Q: What chemical problem does this site pose?

A: The target, a bacterial succinylglutamate desuccinylase/aspartoacylase catalytic domain-containing protein, offers a strand edge flanked by largely nonpolar side chains. A binder must satisfy its backbone hydrogen bonds while fitting the surfaces on either side. All binding effects and structures described here are inferred by computation, not measured.

Q: Here are the sequences.

Target: MILRSLRGRLTSRSCLNHPTPDETKRMRDAFEIGNRSIDSGTIQQAALQVGPAADGRSREIPLLVCHGATEGPILWINGATHGDEPEGAFSIFRLFDQLDSSALSGTVVGVPAMNVPAFEAGKRGDPLDSFTYDMNRIYPGHFDGYPTERAAWAHWVAMKDACDLQIAIHSGGEHSYLAHMIFAPNNPQSMELAAAMGTPWDLVFRSGVGGNNPVSKMAELGKAGITVELGGNCRTLTGDSCRR

Starting minibinder: SEEDFTLQVDPELVASARRERDDDGDVTVTVEVRGDITMKQILRIAEKLRGAKRIIITQHPAN

The two are predicted to dock like this:
Amino acid sequence: MILRSLRGRLTSRSCLNHPTPDETKRMRDAFEIGNRSIDSGTIQQAALQVGPAADGRSREIPLLVCHGATEGPILWINGATHGDEPEGAFSIFRLFDQLDSSALSGTVVGVPAMNVPAFEAGKRGDPLDSFTYDMNRIYPGHFDGYPTERAAWAHWVAMKDACDLQIAIHSGGEHSYLAHMIFAPNNPQSMELAAAMGTPWDLVFRSGVGGNNPVSKMAELGKAGITVELGGNCRTLTGDSCRR
Amino acid sequence: SEEDFTLQVDPELVASARRERDDDGDVTVTVEVRGDITMKQILRIAEKLRGAKRIIITQHPAN
């Protein structure tokens, strides 16, 4: 259902004109992100550079990019800001399996795992970063900070300039029986995005603007950002919401 | 059309509740709450409003 809502929003808003497919594809500029130039009408991988780890290896945040053939908004959708919440990653992989870049009006940047070390460990935070454990509390990060701060900084710098919209996917195994819930900053742009999500996103919580998470930072820039919760029971983990 | 109604929840928590029906007959309920609200309270409000197509709960700052 999240996938259907996103596709509908991106494709329907840009279909007023009937350009020839070849002219539209060939005239649209490439999308620049993560030192990659991604041609219109393609789906490609990219990465953000976070910087060297203690072992000298370069750390990265992997991206999936669907750069549509037709002009439209640029959406950032990410999962696993907490590494013990894999549902966002699965939703993004399913989304990209269903995206058709030749039919898309806009660009989708999918980030299955925002906090890669935490995701690999299956933990809420990077087990090697005890100082900035919760990535969702430290935005905009620091280019020369602790490991999680550097990851947040790489994300923020890339997203704030390149993207119009952010959807952060969280899951959080409470005793929740709600299938789907949206948290939105109380600014017009984020509320418009929340409204566009449609069924089954029936519960919206409007909060004040502020906070050191990326959705709040987008709202402070006058851009749209929402957090979607996939619920705390097995129904969201079956993939029904992700497929529909 | 839009109308106010009384939601039977802690009166110190809920400042107002409004119901709106669109052309398709779908109901949206907007609830404004006073200050901080917990996840349990959000879910309790949502449970009492089962049947609405959309539920919007708005938090106002406590200060």

How do they meet?

A: Binder residues run to 63; higher numbers belong to the target. The binder's fourth strand pairs with D202, V204 and R206, while its first helix covers L178, M181, F183, L203 and F205.

Q: What do I55T and I56W do in that fourth strand?

A: The modelled interface improves, and this variant becomes the working design. T55 keeps the backbone bonds to D202 and V204 and the contact with L203. Where I56 rests only on R206, W56 also reaches A194, A195 and V204. The broad indole plausibly supplies the gain, though neither substitution is tested alone.

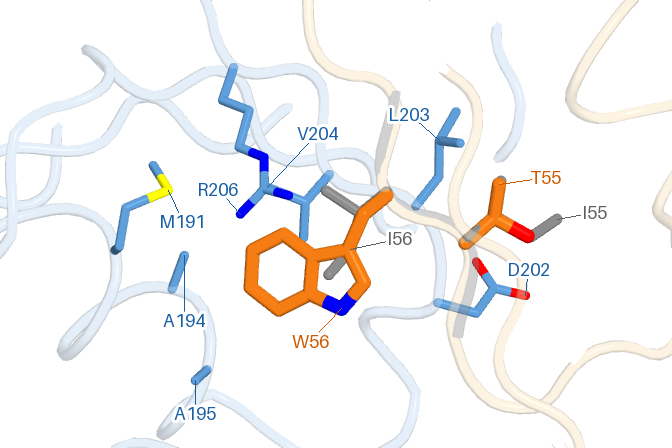
I55T and I56W near A194, A195, L203, V204 and R206, with old side chains gray, new ones orange and target residues blue. Throughout, dashed lines are the polar contacts of just the one model drawn; a bond that most other predictions lack is treated as absent in the text.

Q: And I57F, next along the strand?

A: It is strongly disfavored by the calculation. I57 lies against both L203 and F205, but F57 keeps only F205. I37 also loses F205, and Q59 its backbone bond to R206, suggesting that the rigid ring displaces its neighbors.

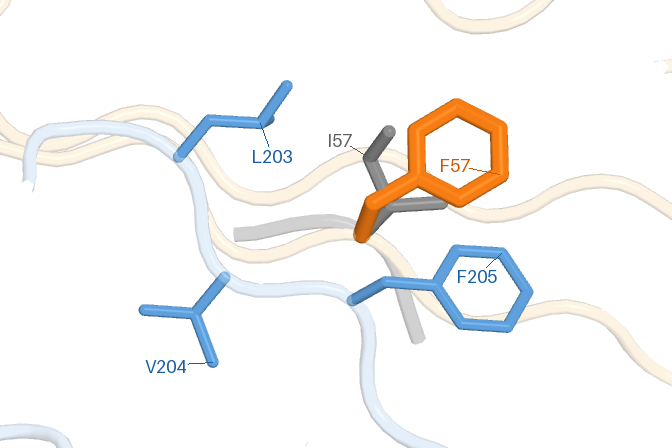
I57F beside L203, V204 and F205.

Q: How about W56I, T58Q and Q59K?

A: This variant is predicted to bind more weakly. Position 56 gives up A194, A195 and V204, and K59 loses glutamine's contact with F205 and backbone bond to R206. Q58 still hydrogen-bonds to R206, so the other two substitutions are likelier causes.

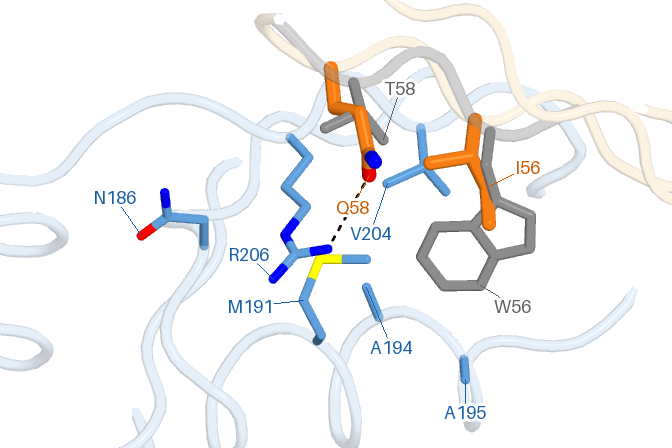
W56I and T58Q near A194, A195, V204 and R206.

Q: What follows from I42F, A52H and K53T?

A: The modelled interface deteriorates sharply, leaving no reliable pose. Beforehand, helix residue I42 sits against F205, while loop residues A52 and K53 only graze D202. Crowding at 42 is possible, but the cause cannot be assigned.

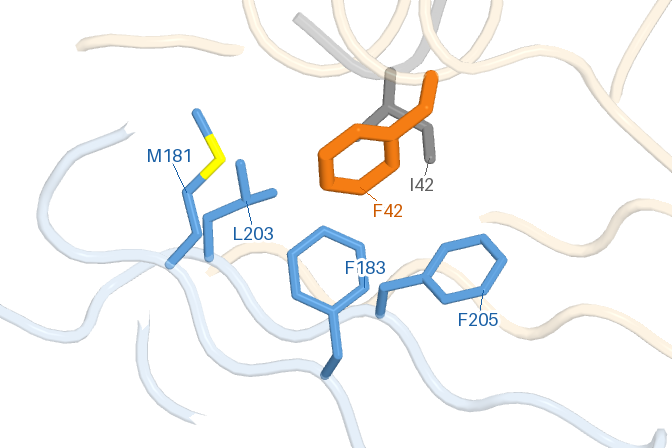
I42F with M181, F183, L203 and F205.

Q: What about I37E, L43N and I57M?

A: They are expected to hurt badly. The binder shifts, and positions 37 and 57, both formerly against F205, lose steady contact. N43 trades M181 for a hydrogen bond to the Y177 backbone, and R50 gains a salt bridge with D202. These polar gains apparently cannot replace the lost packing and strand pairing.

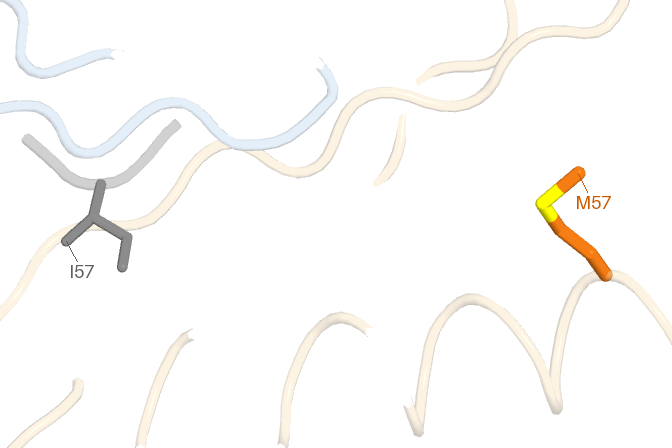
I57M, with the old binder overlaid on the new pose and no target residue close enough to draw.

Q: And L43Y, A46T and R54H?

A: The combination is predicted to be very damaging. Position 43 moves from M181 to L178, and T46 retains alanine's contact with L203. R54 bonds to the W201 backbone and lies along D202 and V204, whereas H54 makes only a hydrogen bond to D202. Losing arginine's reach may contribute.

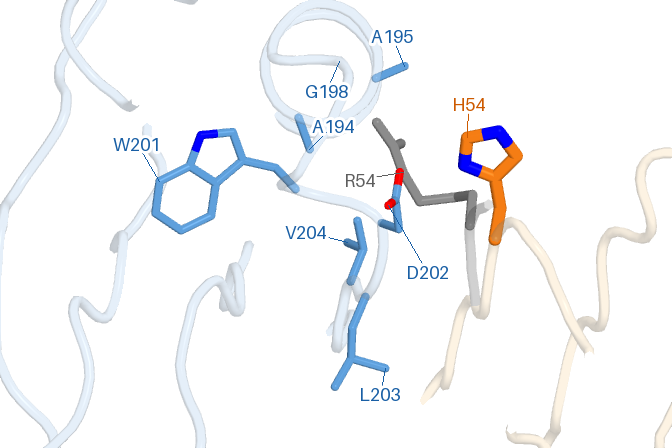
R54H near W201, D202 and V204.

Q: How do E47V, K53N and T58W fare?

A: The calculation disfavors them heavily and finds no dependable placement. Of the original residues, E47 has no steady contact and K53 brushes D202, while T58 both touches and hydrogen-bonds to R206. Tryptophan lacks that hydroxyl, but its share of the loss is unknown.

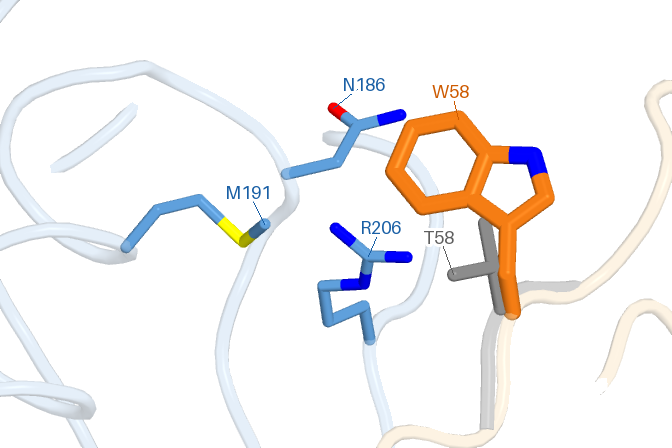
T58W near N186, M191 and R206.

Q: What does A46G do in the helix?

A: It is predicted to be advantageous and joins the working design. Removing the methyl leaves only slight contact with L203, while R54 gains a hydrogen bond to the A194 backbone. Glycine usually destabilizes helices, but here the extra room may let the binder settle better.

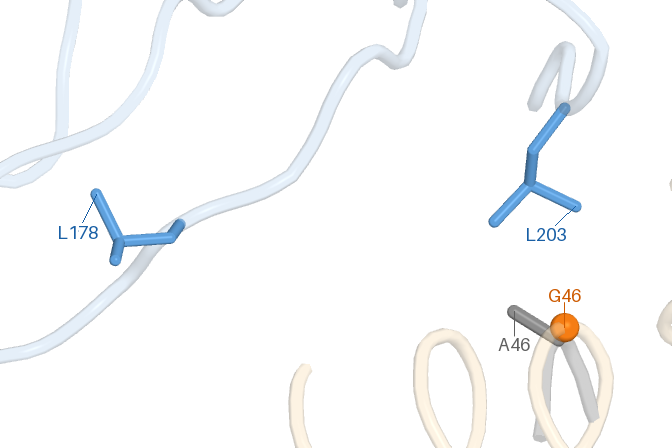
A46G beside L178 and L203.

Q: And I42K, T55M and T58Y?

A: Much weaker binding is predicted, with no trustworthy pose. The substitutions put a charge where I42 meets F205, lengthen the side chain facing L203, and replace the threonine bonded to R206. Any of these could disturb the fit.

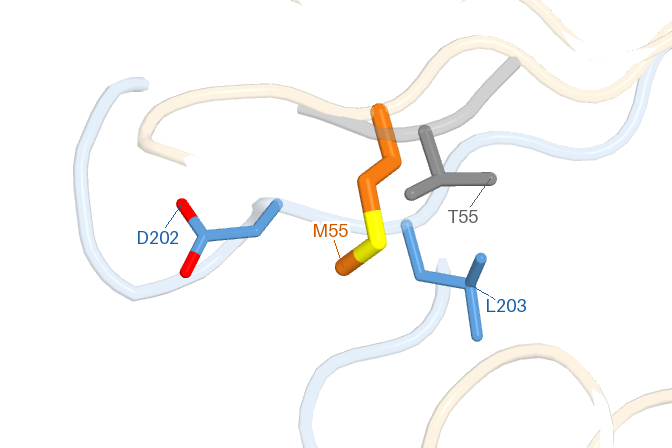
T55M beside D202 and L203.

Q: What about K53Y alone?

A: It is expected to hurt greatly. K53 only skims D202, yet with Y53, which makes no steady contact, the binder adopts a different pose. The contacts do not explain this; lysine's charge or its effect on loop shape might matter.

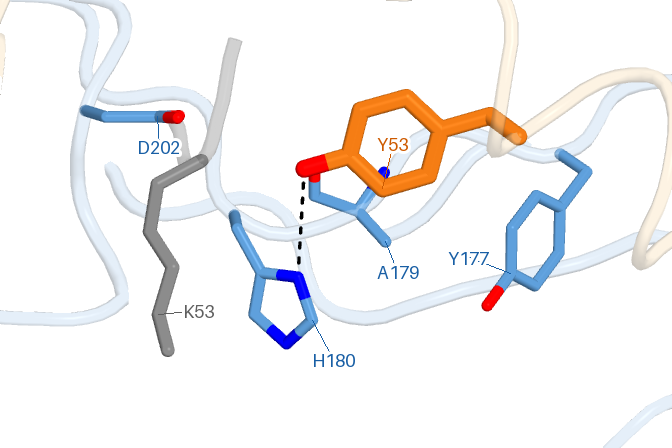
K53Y near Y177, A179, H180 and D202, with the old binder overlaid on the new pose.

Q: How do I42V, L43F and R54V compare?

A: The modelled interface deteriorates severely. V42 keeps F205 and adds M181, and F43 presses on Y177, L178 and M181, where leucine makes only glancing contacts. However, V54 retains just D202, losing V204 and arginine's hydrogen bonds to the backbone of A194, M197 and W201. The added nonpolar contact seems unable to compensate.

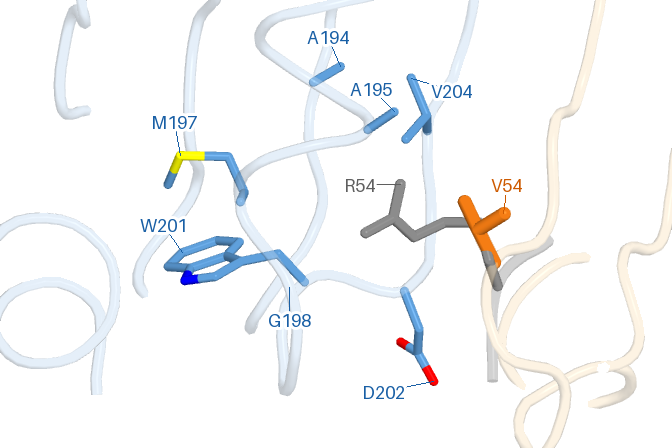
R54V near A194, M197, W201, D202 and V204.

Q: And I37E, A52G and K53R?

A: These are predicted to be highly damaging, and the pose becomes uncertain. I37E puts a carboxylate in place of a nonpolar contact with F205, while the other two alter the loop that grazes D202. Keeping a positive charge at 53 is not enough in this combination.

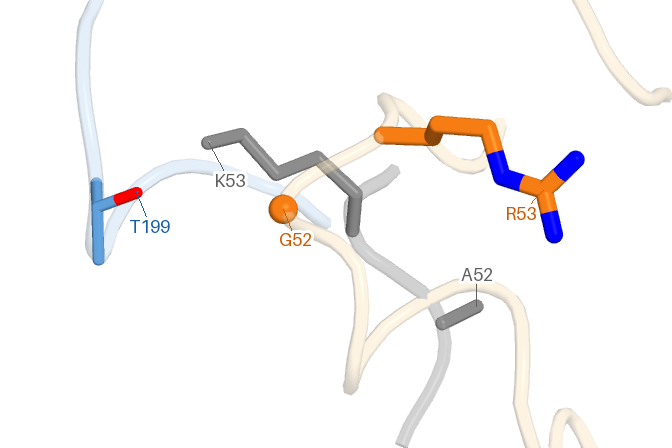
K53R and A52G near T199.

Q: What happens with V14S, R34Y and R50K?

A: This variant is predicted to bind more tightly and becomes the working design. The positions lie in the binder's second strand, third strand and a loop. None touches the target steadily before or after, so contacts leave the gain unexplained.

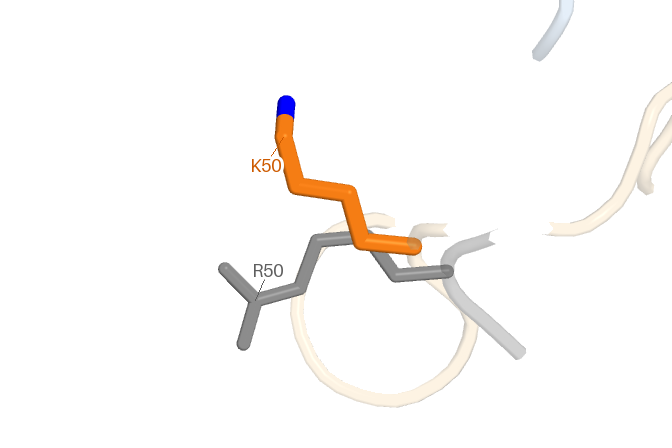
R50K, with no target residue near enough to draw.

Q: And L43M with Q59R?

A: The pair is disfavored by the calculation. M43 settles against L178 and M181, which leucine only brushes. R59 keeps F205 but loses the backbone bond to R206, as K59 does earlier. A positive side chain near R206 may loosen the strand's end.

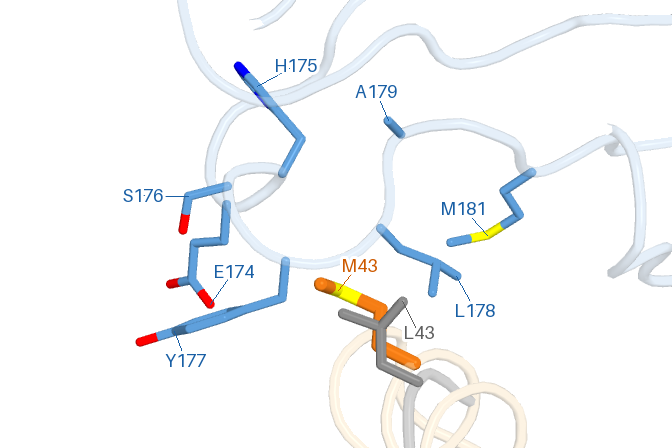
L43M near L178, A179 and M181.

Q: What about K53N with T58Q?

A: The modelled interface deteriorates drastically, with no credible pose to show what replaces the K53–D202 and T58–R206 contacts. Q58 can bond to R206 in an earlier variant, and every variant replacing K53 fares badly, so suspicion falls on K53N without proof.

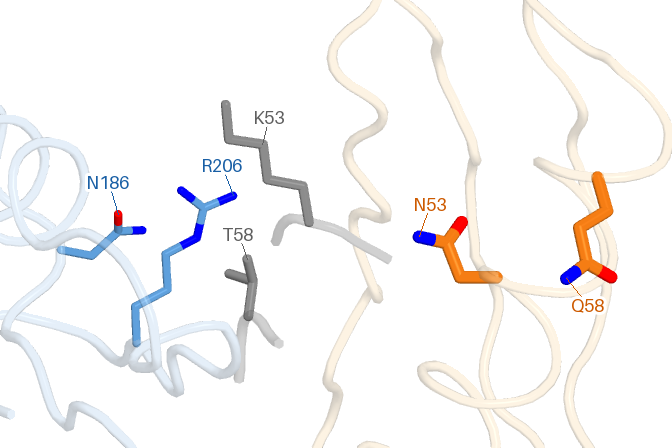
T58Q and K53N near N186 and R206, with the variant overlaid on the earlier design's pose.

Q: Which design is best overall?

A: The one carrying V14S, R34Y, A46G, R50K, I55T and I56W. It is far more favored by the calculation than the start, and its interface is predicted with confidence.

Final sequence: SEEDFTLQVDPELSASARRERDDDGDVTVTVEVYGDITMKQILRIGEKLKGAKRTWITQHPAN

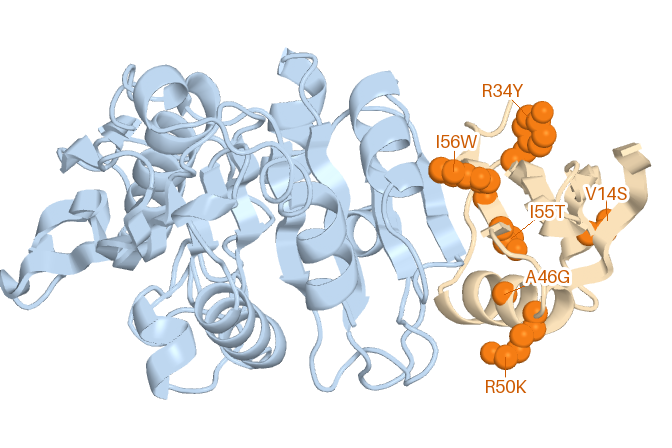
The final complex, with the target pale blue, the binder pale orange and side chains that differ from the start as orange spheres.

Q: What does this target want from a binder?

A: The predictions favor a strand paired with D202, V204 and R206 through binder positions 55, 57 and 59. Along it, they favor arginine at 54 reaching the backbone of A194, M197 and W201, compact threonine at 55, and a broad aromatic at 56 covering M191, A194 and A195. Branched, aliphatic I57 fits L203 and F205, and neutral, polar T58 and Q59 accompany R206. Nonpolar I37, M39 and I42 cover F205, F183 and M181, with glycine preferred at 46 and lysine retained at 53.

The clearest things to avoid are phenylalanine at 57 and tyrosine at 53. Charges at 37, 42 or 59, shorter side chains at 54 and bulky rings at 58 also appear only in disfavored variants, though always alongside other substitutions.